User: How can a nanobody grip a site where greasy helix side chains lie among exposed backbone groups, prolines and acidic residues? The target is a carrier domain-containing protein from Actinomycetes.

Target: MDITEVIREFVVTEYLPDTPADELEVDYDLFRNGVVNSLDLLRLISWLKDQFGIPVDELDIVPENFRTVAAIRDFVESALPAPAERTLS

Starting nanobody: QVQLVESGGGVVQPGRSLRLSCAASGFTFSSYIMGWYRQAPGKQRELVAYIFAGGVATRYADSVKGRFTISRDNSKNTMYLQMNSLKPEDTAVYYCARIDLRRKMPDYWGQGTQVTVSS

In silico complex, binder last:
């Protein structure tokens, strides 16, 4: 399952249970529309760590990273290694 | 000490399947993104697939999409690569890797397992 769909399903399941996941647009403002508040951010951050393995304790995380599904996706993707052939340790 | 051990490689005819396994130890496997990489003779090591810590989100190189499936069993500290419809260009040494998201690159590798697809 791709990253966007995993995030979309989580947001719908936790905060919009009456909405089909494919009806939640990736640019829908979750804060302005009251879907997610500042207390919800701790739960979202914990979920990102558990589901994606992102080292959230070491990152500069701001509420803007959670404003939309697209913003969350962009945050997750920014932590990934580049798909370059020259990845060496 | 982090240890990654690949198995399941072999010689197969085109169109056949293989399943690779990666046994992990020495770290909290369920907290890490894991990946499969491969290196063909004379080429640089390239990404095949990632699997995220929860085992649901995945990402594939275009060359293997639809043919290869990455999976993991966090209770067994094991990652898998199901390789279907194998082609001669899939011939390579396949490596299990642990991904360091802070450096955005692998930090530990297995020894590799050879996959040879020959007609």
């Amino acid at each position: 399952m791709d990253i966007t769909e995993v995030i979309r399903e989580f947001v719908v399941t936790e905060y919009l249970p009456d909405t089909p996941a494919d009806e939640l647009e990736v640019d829908y403002d979750l804060f302005r529309n009251g879907v997610v508040n500042s207390l919800d951010l701790l739960r979202l951050i914990s979920w990102l760590k558990d589901q994606f393995g992102i080292p959230v304790d070491e990152l500069d995380i701001v509420p803007e990273n959670f404003r939309t599904v697209a913003a969350i996706r962009d945050f997750v993707e920014s932590a990934l290694p580049a798909p370059a052939e020259r990845t060496l340790s | 000490q982090v240890q990654l051990v690949e198995s399941g490689g072999g010689v197969v005819q085109p169109g056949r399947s293989l399943r690779l396994s990666c046994a992990a130890s020495g770290f909290t496997f369920s907290s890490y993104i894991m990946g499969w990489y491969r290196q063909a003779p004379g080429k640089q090591r390239e990404l095949v697939a990632y699997i995220f810590a929860g085992g649901v989100a995945t990402r594939y190189a275009d060359s293997v999409k639809g043919r290869f499936t990455i999976s993991r069993d966090n209770s067994k500290n094991t990652m898998y690569l199901q390789m279907n419809s194998l082609k001669p260009e899939d011939t390579a040494v396949y490596y299990c890797a642990r991904i360091d998201l802070r450096r955005k690159m692998p930090d530990y590798w297995g020894q590799g397992t050879q996959v040879t697809v020959s007609s």

Model: It has to cover nonpolar surface while leaving polar groups a partner or access to water. All structures and effects of swaps here are inferred by computation, not measured. Numbering is sequential along each chain, not an antibody scheme. Each step changes the binder and is compared with the template, the best design so far.

User: Binder F52, in CDR2, nestles among target I3, F52, V76 and L80. Binder K104, in CDR3, hydrogen-bonds to the target's S78 backbone and touches its A79. What does F52→A/K104→N do?

Model: Computed binding goes down, and no reliable pose emerges. Either lost nonpolar bulk or the shorter reach at 104 could be responsible.

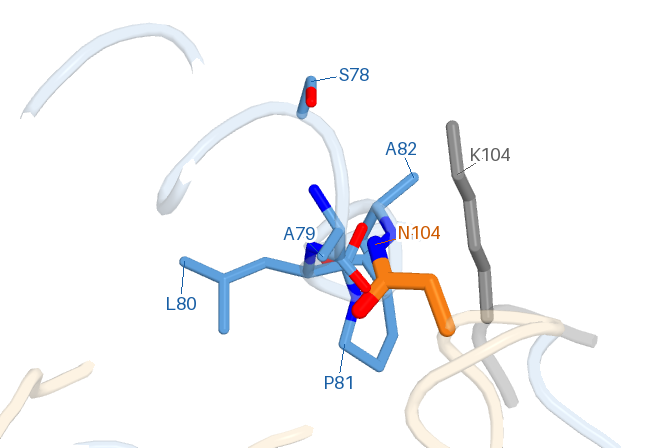
K104→N is laid onto the template's pose near target S78 and A79, with the old side chain gray, the new orange and target residues blue. In every panel, a dashed line is a polar contact in that particular model; the text follows the consensus of the predictions, so the two can differ.

User: And F52→A/V56→I? Binder V56 touches target M1 and shares a backbone hydrogen bond with it.

Model: This pair is predicted to be harmful, leaving the binder's placement uncertain. Alanine probably underfills the ring's space, though isoleucine may contribute.

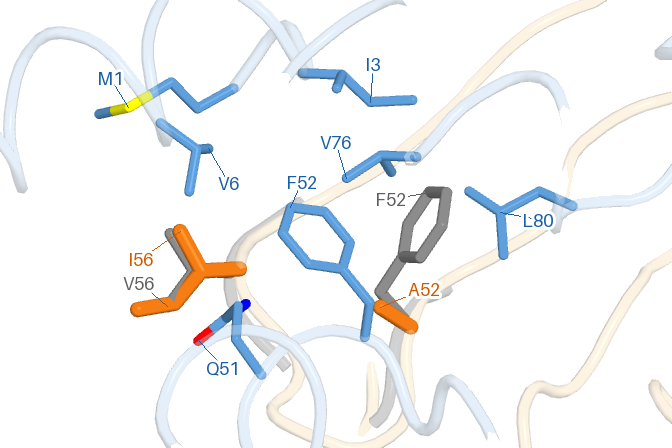
F52→A/V56→I is shown with target M1, I3, F52 and L80.

User: Binder Y50 rests on target P81 and hydrogen-bonds to its backbone. What about Y50→A/F52→Q?

Model: Computed binding falls, with no dependable pose. Removing both aromatic rings plausibly costs packing, but their shares cannot be separated.

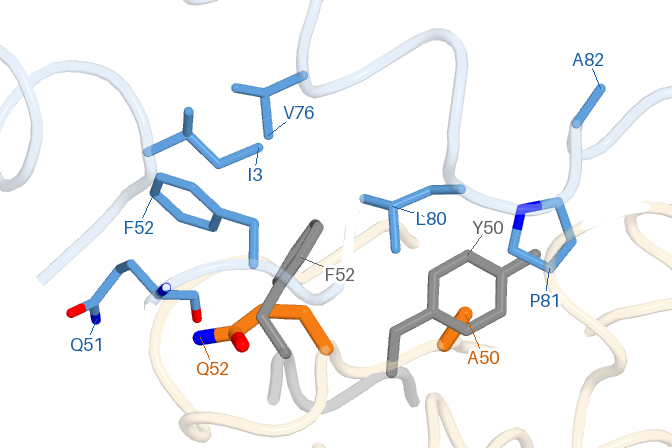
Y50→A/F52→Q appears beside target F52, L80 and P81.

User: Binder A57 lies against target V6 and F52. How does A57→F/K104→N fare?

Model: It is predicted to be harmful, and the complex is unresolved. Phenylalanine may crowd the target, or asparagine may miss lysine's hydrogen bond.

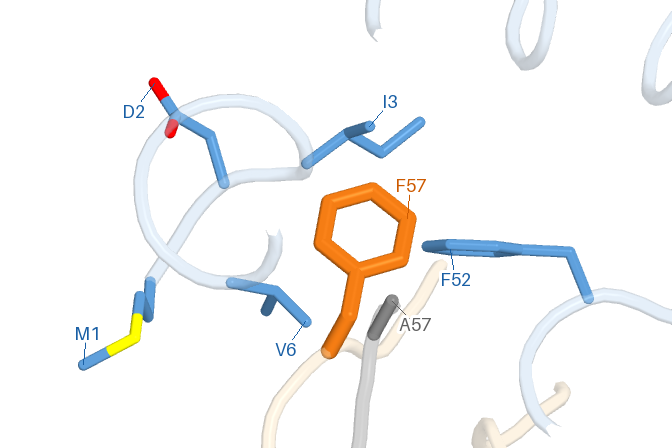
A57→F is shown near target V6 and F52.

User: What if K104→M alone changes the residue facing target S78 and A79?

Model: Computed binding goes down, without a trustworthy pose. Methionine is long but has no charged amine, suggesting that lysine's tip matters at this helix end, where backbone carbonyls are exposed.

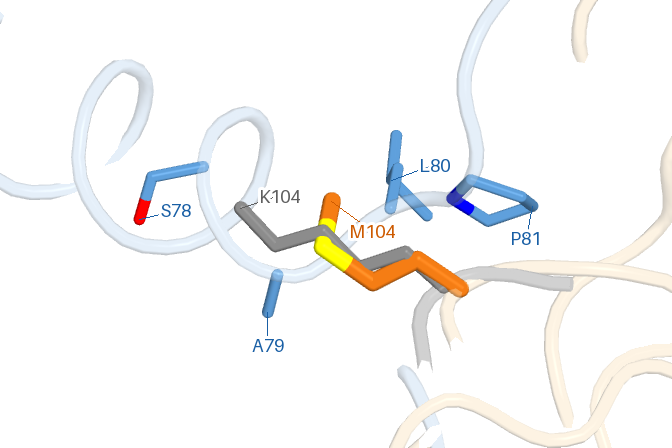
K104→M appears with target S78 and A79.

User: Binder R102 touches target E58. What happens with F52→E/R102→T?

Model: The pair is predicted to be harmful, with no clear placement. A carboxylate among nonpolar side chains is probably costly, although this step does not isolate it.

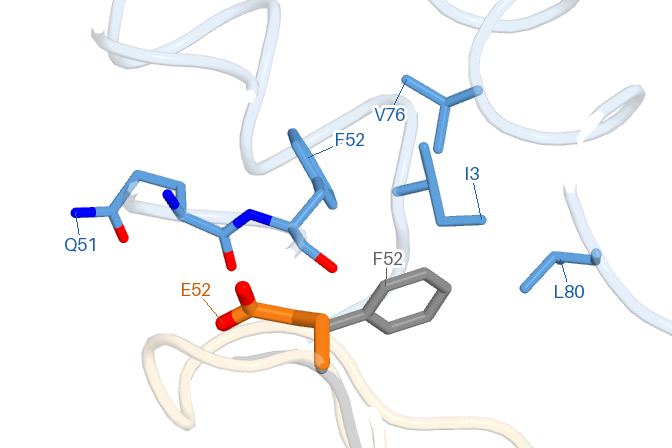
F52→E is laid onto the template's pose among target I3, F52, V76 and L80.

User: And Y50→M, replacing the tyrosine on target P81?

Model: It is predicted to be harmless but no real gain, so the template stays. Methionine still touches target P81 without the hydrogen bond, while binder L47 leaves target P83. Nonpolar contact seems sufficient at 50.

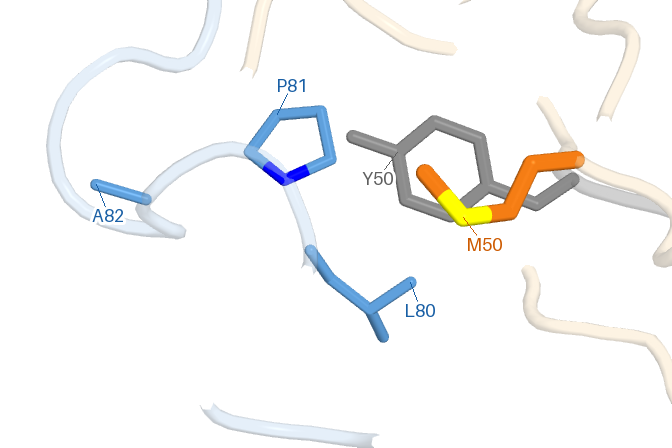
Y50→M is shown beside target L80, P81 and A82.

User: How about F52→L/K104→E, at the target's nonpolar cluster and S78 backbone?

Model: Computed binding drops, and no pose is convincing. Glutamate cannot donate lysine's hydrogen bond, and leucine may fit less well than the ring; either could explain it.

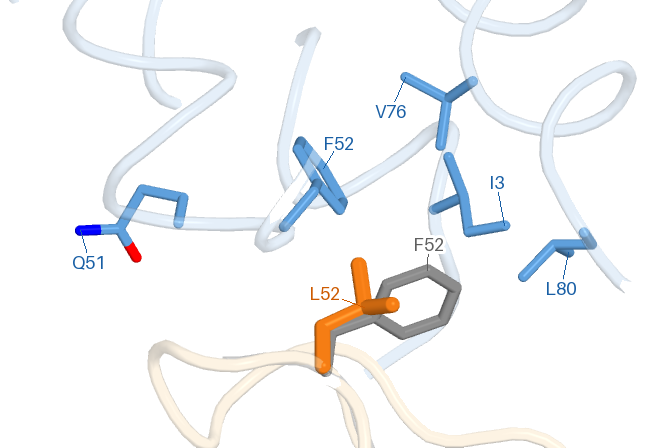
F52→L is laid onto the template's pose near target I3, F52 and V76.

User: Binder T58 makes a backbone hydrogen bond with target M1. What does T58→Q do?

Model: The swap is predicted to be harmful, and the placement becomes unreliable. Glutamine has the same backbone groups, so the contacts do not explain this.

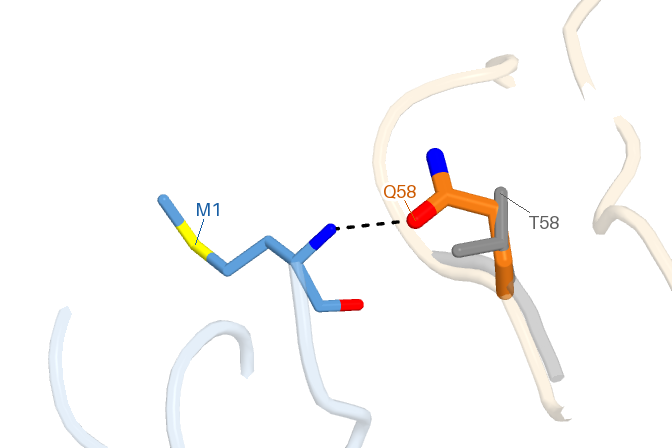
T58→Q appears next to target M1.

User: Binder A53 grazes target D50 through G53, and binder M105 brushes target P81, T87 and L88. What about A53→W/M105→I?

Model: Down goes computed binding, with no settled pose. Tryptophan may be too large beside the target's helix end, though isoleucine could also matter.

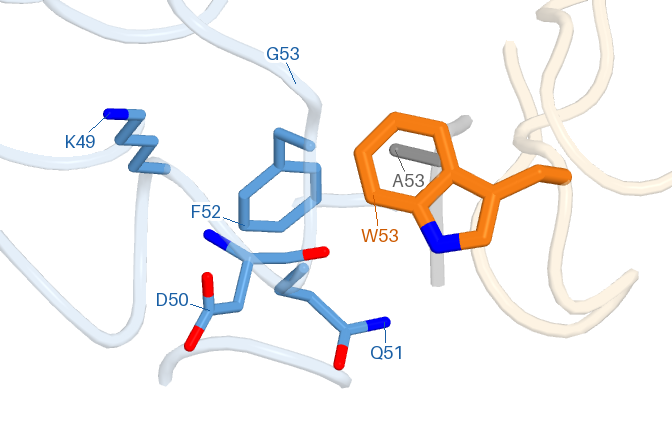
A53→W is shown with target D50, Q51, F52 and G53.

User: And A53→G alone, at that same light contact?

Model: That is also predicted to be harmful, yielding no reliable complex. Losing the methyl group may loosen CDR2 or remove a small but useful contact.

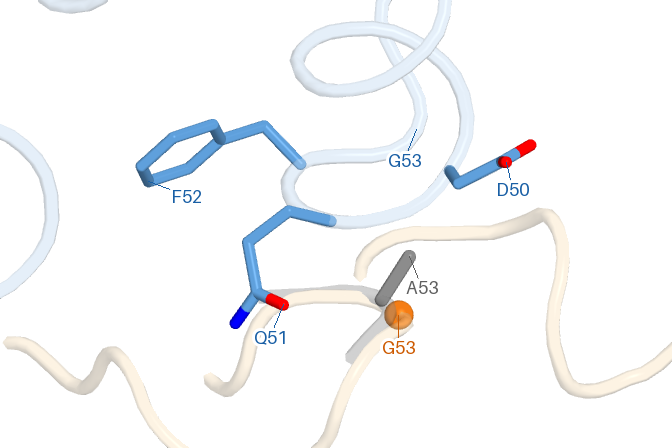
A53→G appears beside target D50 through G53.

User: What comes of A57→Y/M105→G, changing the alanine against target V6 and F52 and the methionine near the target's tail?

Model: Computed binding goes down, and the pose is left in doubt. Tyrosine, like phenylalanine, may be too bulky at 57, but glycine could also unsettle CDR3.

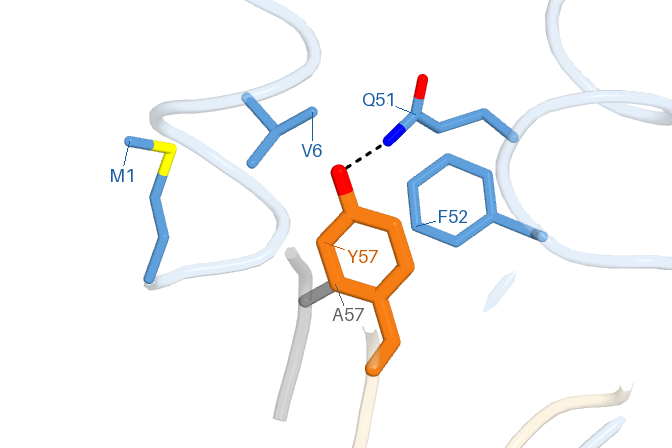
A57→Y is shown near target M1, V6, Q51 and F52.

User: What does R102→H do opposite target E58?

Model: Computed binding is essentially unchanged, and the template keeps arginine. Histidine touches target P55 and E58 and hydrogen-bonds to the latter, while binder K104 reaches target P81. These additions apparently bring little net benefit.

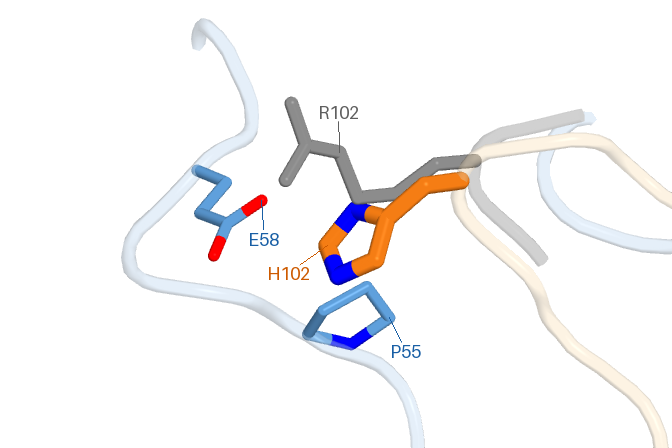
R102→H is shown with target P55 and E58.

User: Binder L101, in CDR3, leans on target I54, P55 and A79. How does L101→G fare?

Model: Computed binding goes up, and this becomes the template. Glycine only skims target P55 and A79, and binder L47 loses target P83. However, binder I33 meets target L80, binder A53 forms a backbone hydrogen bond with target F52, and binder K104 settles against target S78. Removing leucine probably lets the surrounding loops seat more closely.

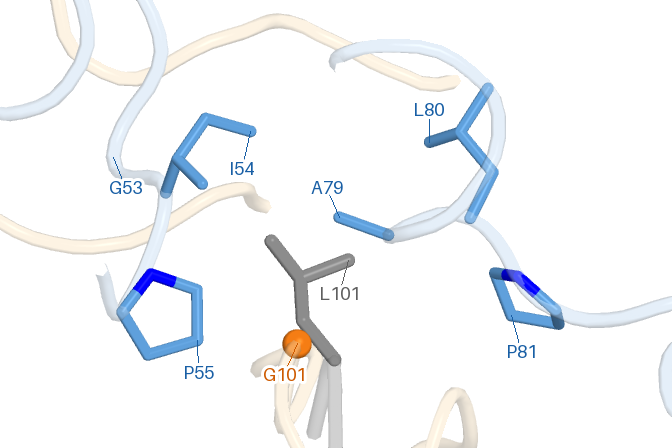
L101→G appears near target I54, P55 and A79.

User: Binder V56 now touches target V6 as well as bonding to target M1, and binder A57 contacts target I3, V6 and F52. What about V56→K/A57→S?

Model: It is predicted to be very harmful, with no credible pose. Adding charge and polarity likely suits this greasy patch poorly, though neither swap is isolated.

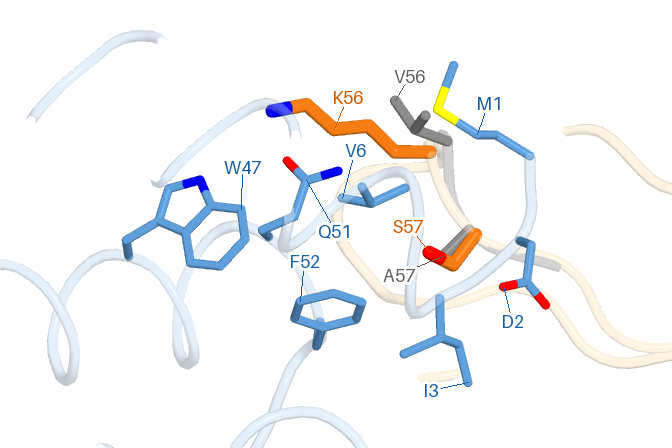
V56→K/A57→S is laid onto the template's pose beside target M1, I3, V6 and F52.

User: In this template, binder Y50 rests on target L80 and P81, and binder F52 still sits among target I3, F52, V76 and L80. What does Y50→L/F52→M do?

Model: The pair is predicted to be helpful, and both swaps enter the template. Leucine keeps both of tyrosine's partners, methionine retains only target F52 and L80, and binder I33 gains target G53. Slimmer nonpolar side chains may allow a closer fit, but neither swap can be credited alone.

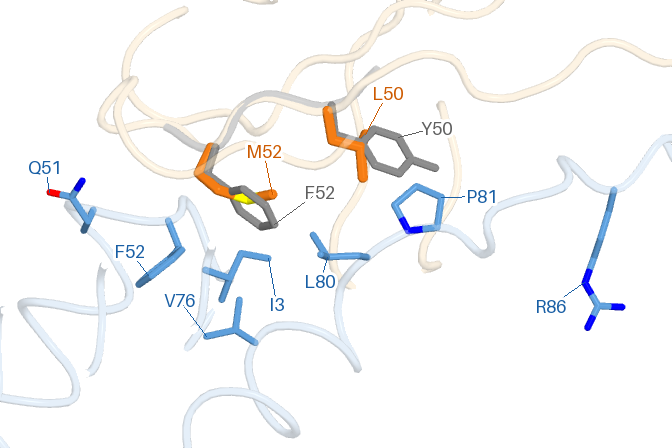
Y50→L/F52→M is shown with target F52, L80 and P81.

User: And M52→F/T58→D? Binder M52 touches target F52 and L80, and binder T58 has its backbone bond to target M1.

Model: Computed binding rises, making this the template. The ring regains target I3 and V76, while aspartate touches target L80 despite lying near the like charge of target E77. Binder 56 and 58 both let go of target M1, and binder A57 leaves target I3. In exchange, binder L47, A53 and V56 settle against target A84, F52 and D2, respectively. Fuller packing may outweigh the repulsion, though aspartate's own effect is unknown.

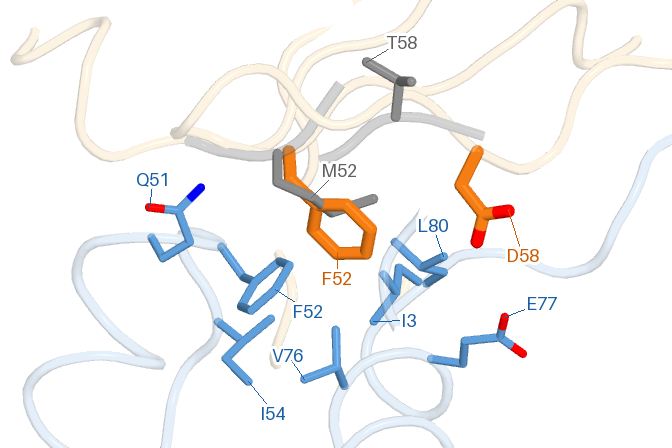
M52→F/T58→D appears among target I3, F52, V76, E77 and L80.

User: With binder D58 on target L80 and binder G101 skimming target P55 and A79, how does D58→S/G101→L fare?

Model: Computed binding goes down sharply, so the template stays. The pose shifts: leucine meets target I54, P55 and A79, binder S58 and V56 bond to the target's M1 backbone, and binder A57 touches target F52. Yet binder I33 loses target G53 and L80, and binder L47 loses target A84. Leucine probably props the surfaces apart, which agrees with the single swap at 101, though serine may share the blame.

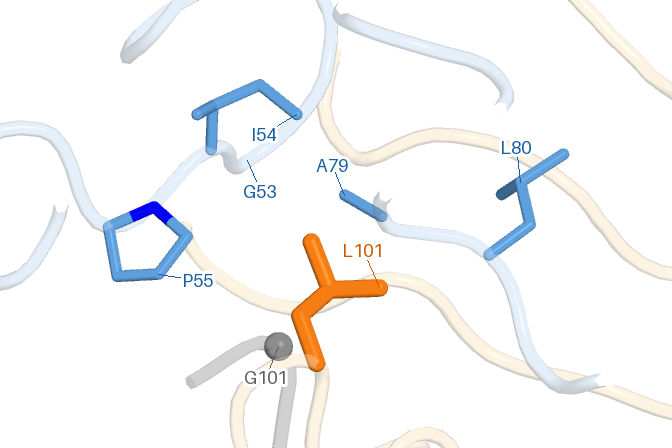
G101→L is shown beside target I54, P55 and A79.

User: Which design comes out best overall?

Model: The one carrying Y50→L/T58→D/L101→G. Its computed binding is far above the start's, and its predicted interface is moderately confident.

Final nanobody: QVQLVESGGGVVQPGRSLRLSCAASGFTFSSYIMGWYRQAPGKQRELVALIFAGGVADRYADSVKGRFTISRDNSKNTMYLQMNSLKPEDTAVYYCARIDGRRKMPDYWGQGTQVTVSS

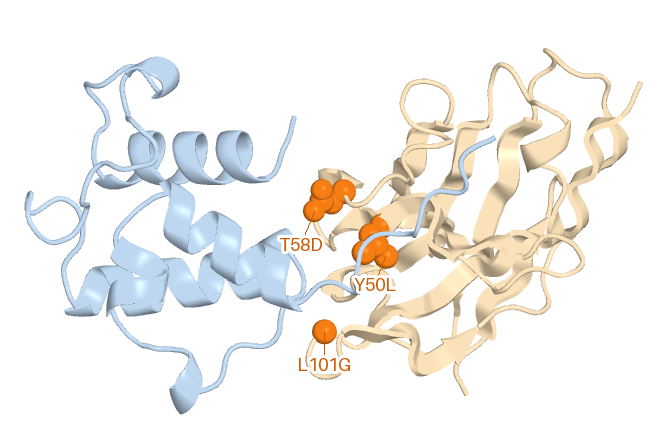
The whole final complex shows the target pale blue and the binder pale orange, with side chains that differ from the start as orange spheres.

User: So what does this target want from a binder?

Model: The predictions favor a nonpolar core, with binder F52 among target I3, F52, V76 and L80, although methionine appears workable there. Binder I33, L50 and I99 cover target L80 and P81 between them, and binder V56 covers target I3 and V6. Glycine at 101 seems to leave room for this fit.

Around that core, they favor polar partners: the backbones of binder A53 and G54 bond to those of target F52 and Q51, binder K104 donates to the target's S78 backbone, and binder R59 forms a salt bridge with target E77. Aspartate at 58 is accepted, but never tested alone.

The clearest things to avoid in the binder are leucine at 101, glycine at 53, glutamine at 58 and methionine in place of lysine at 104. Paired swaps also argue, less directly, against small or polar residues at 52, large rings at 53 or 57, and added polarity at 56 and 57.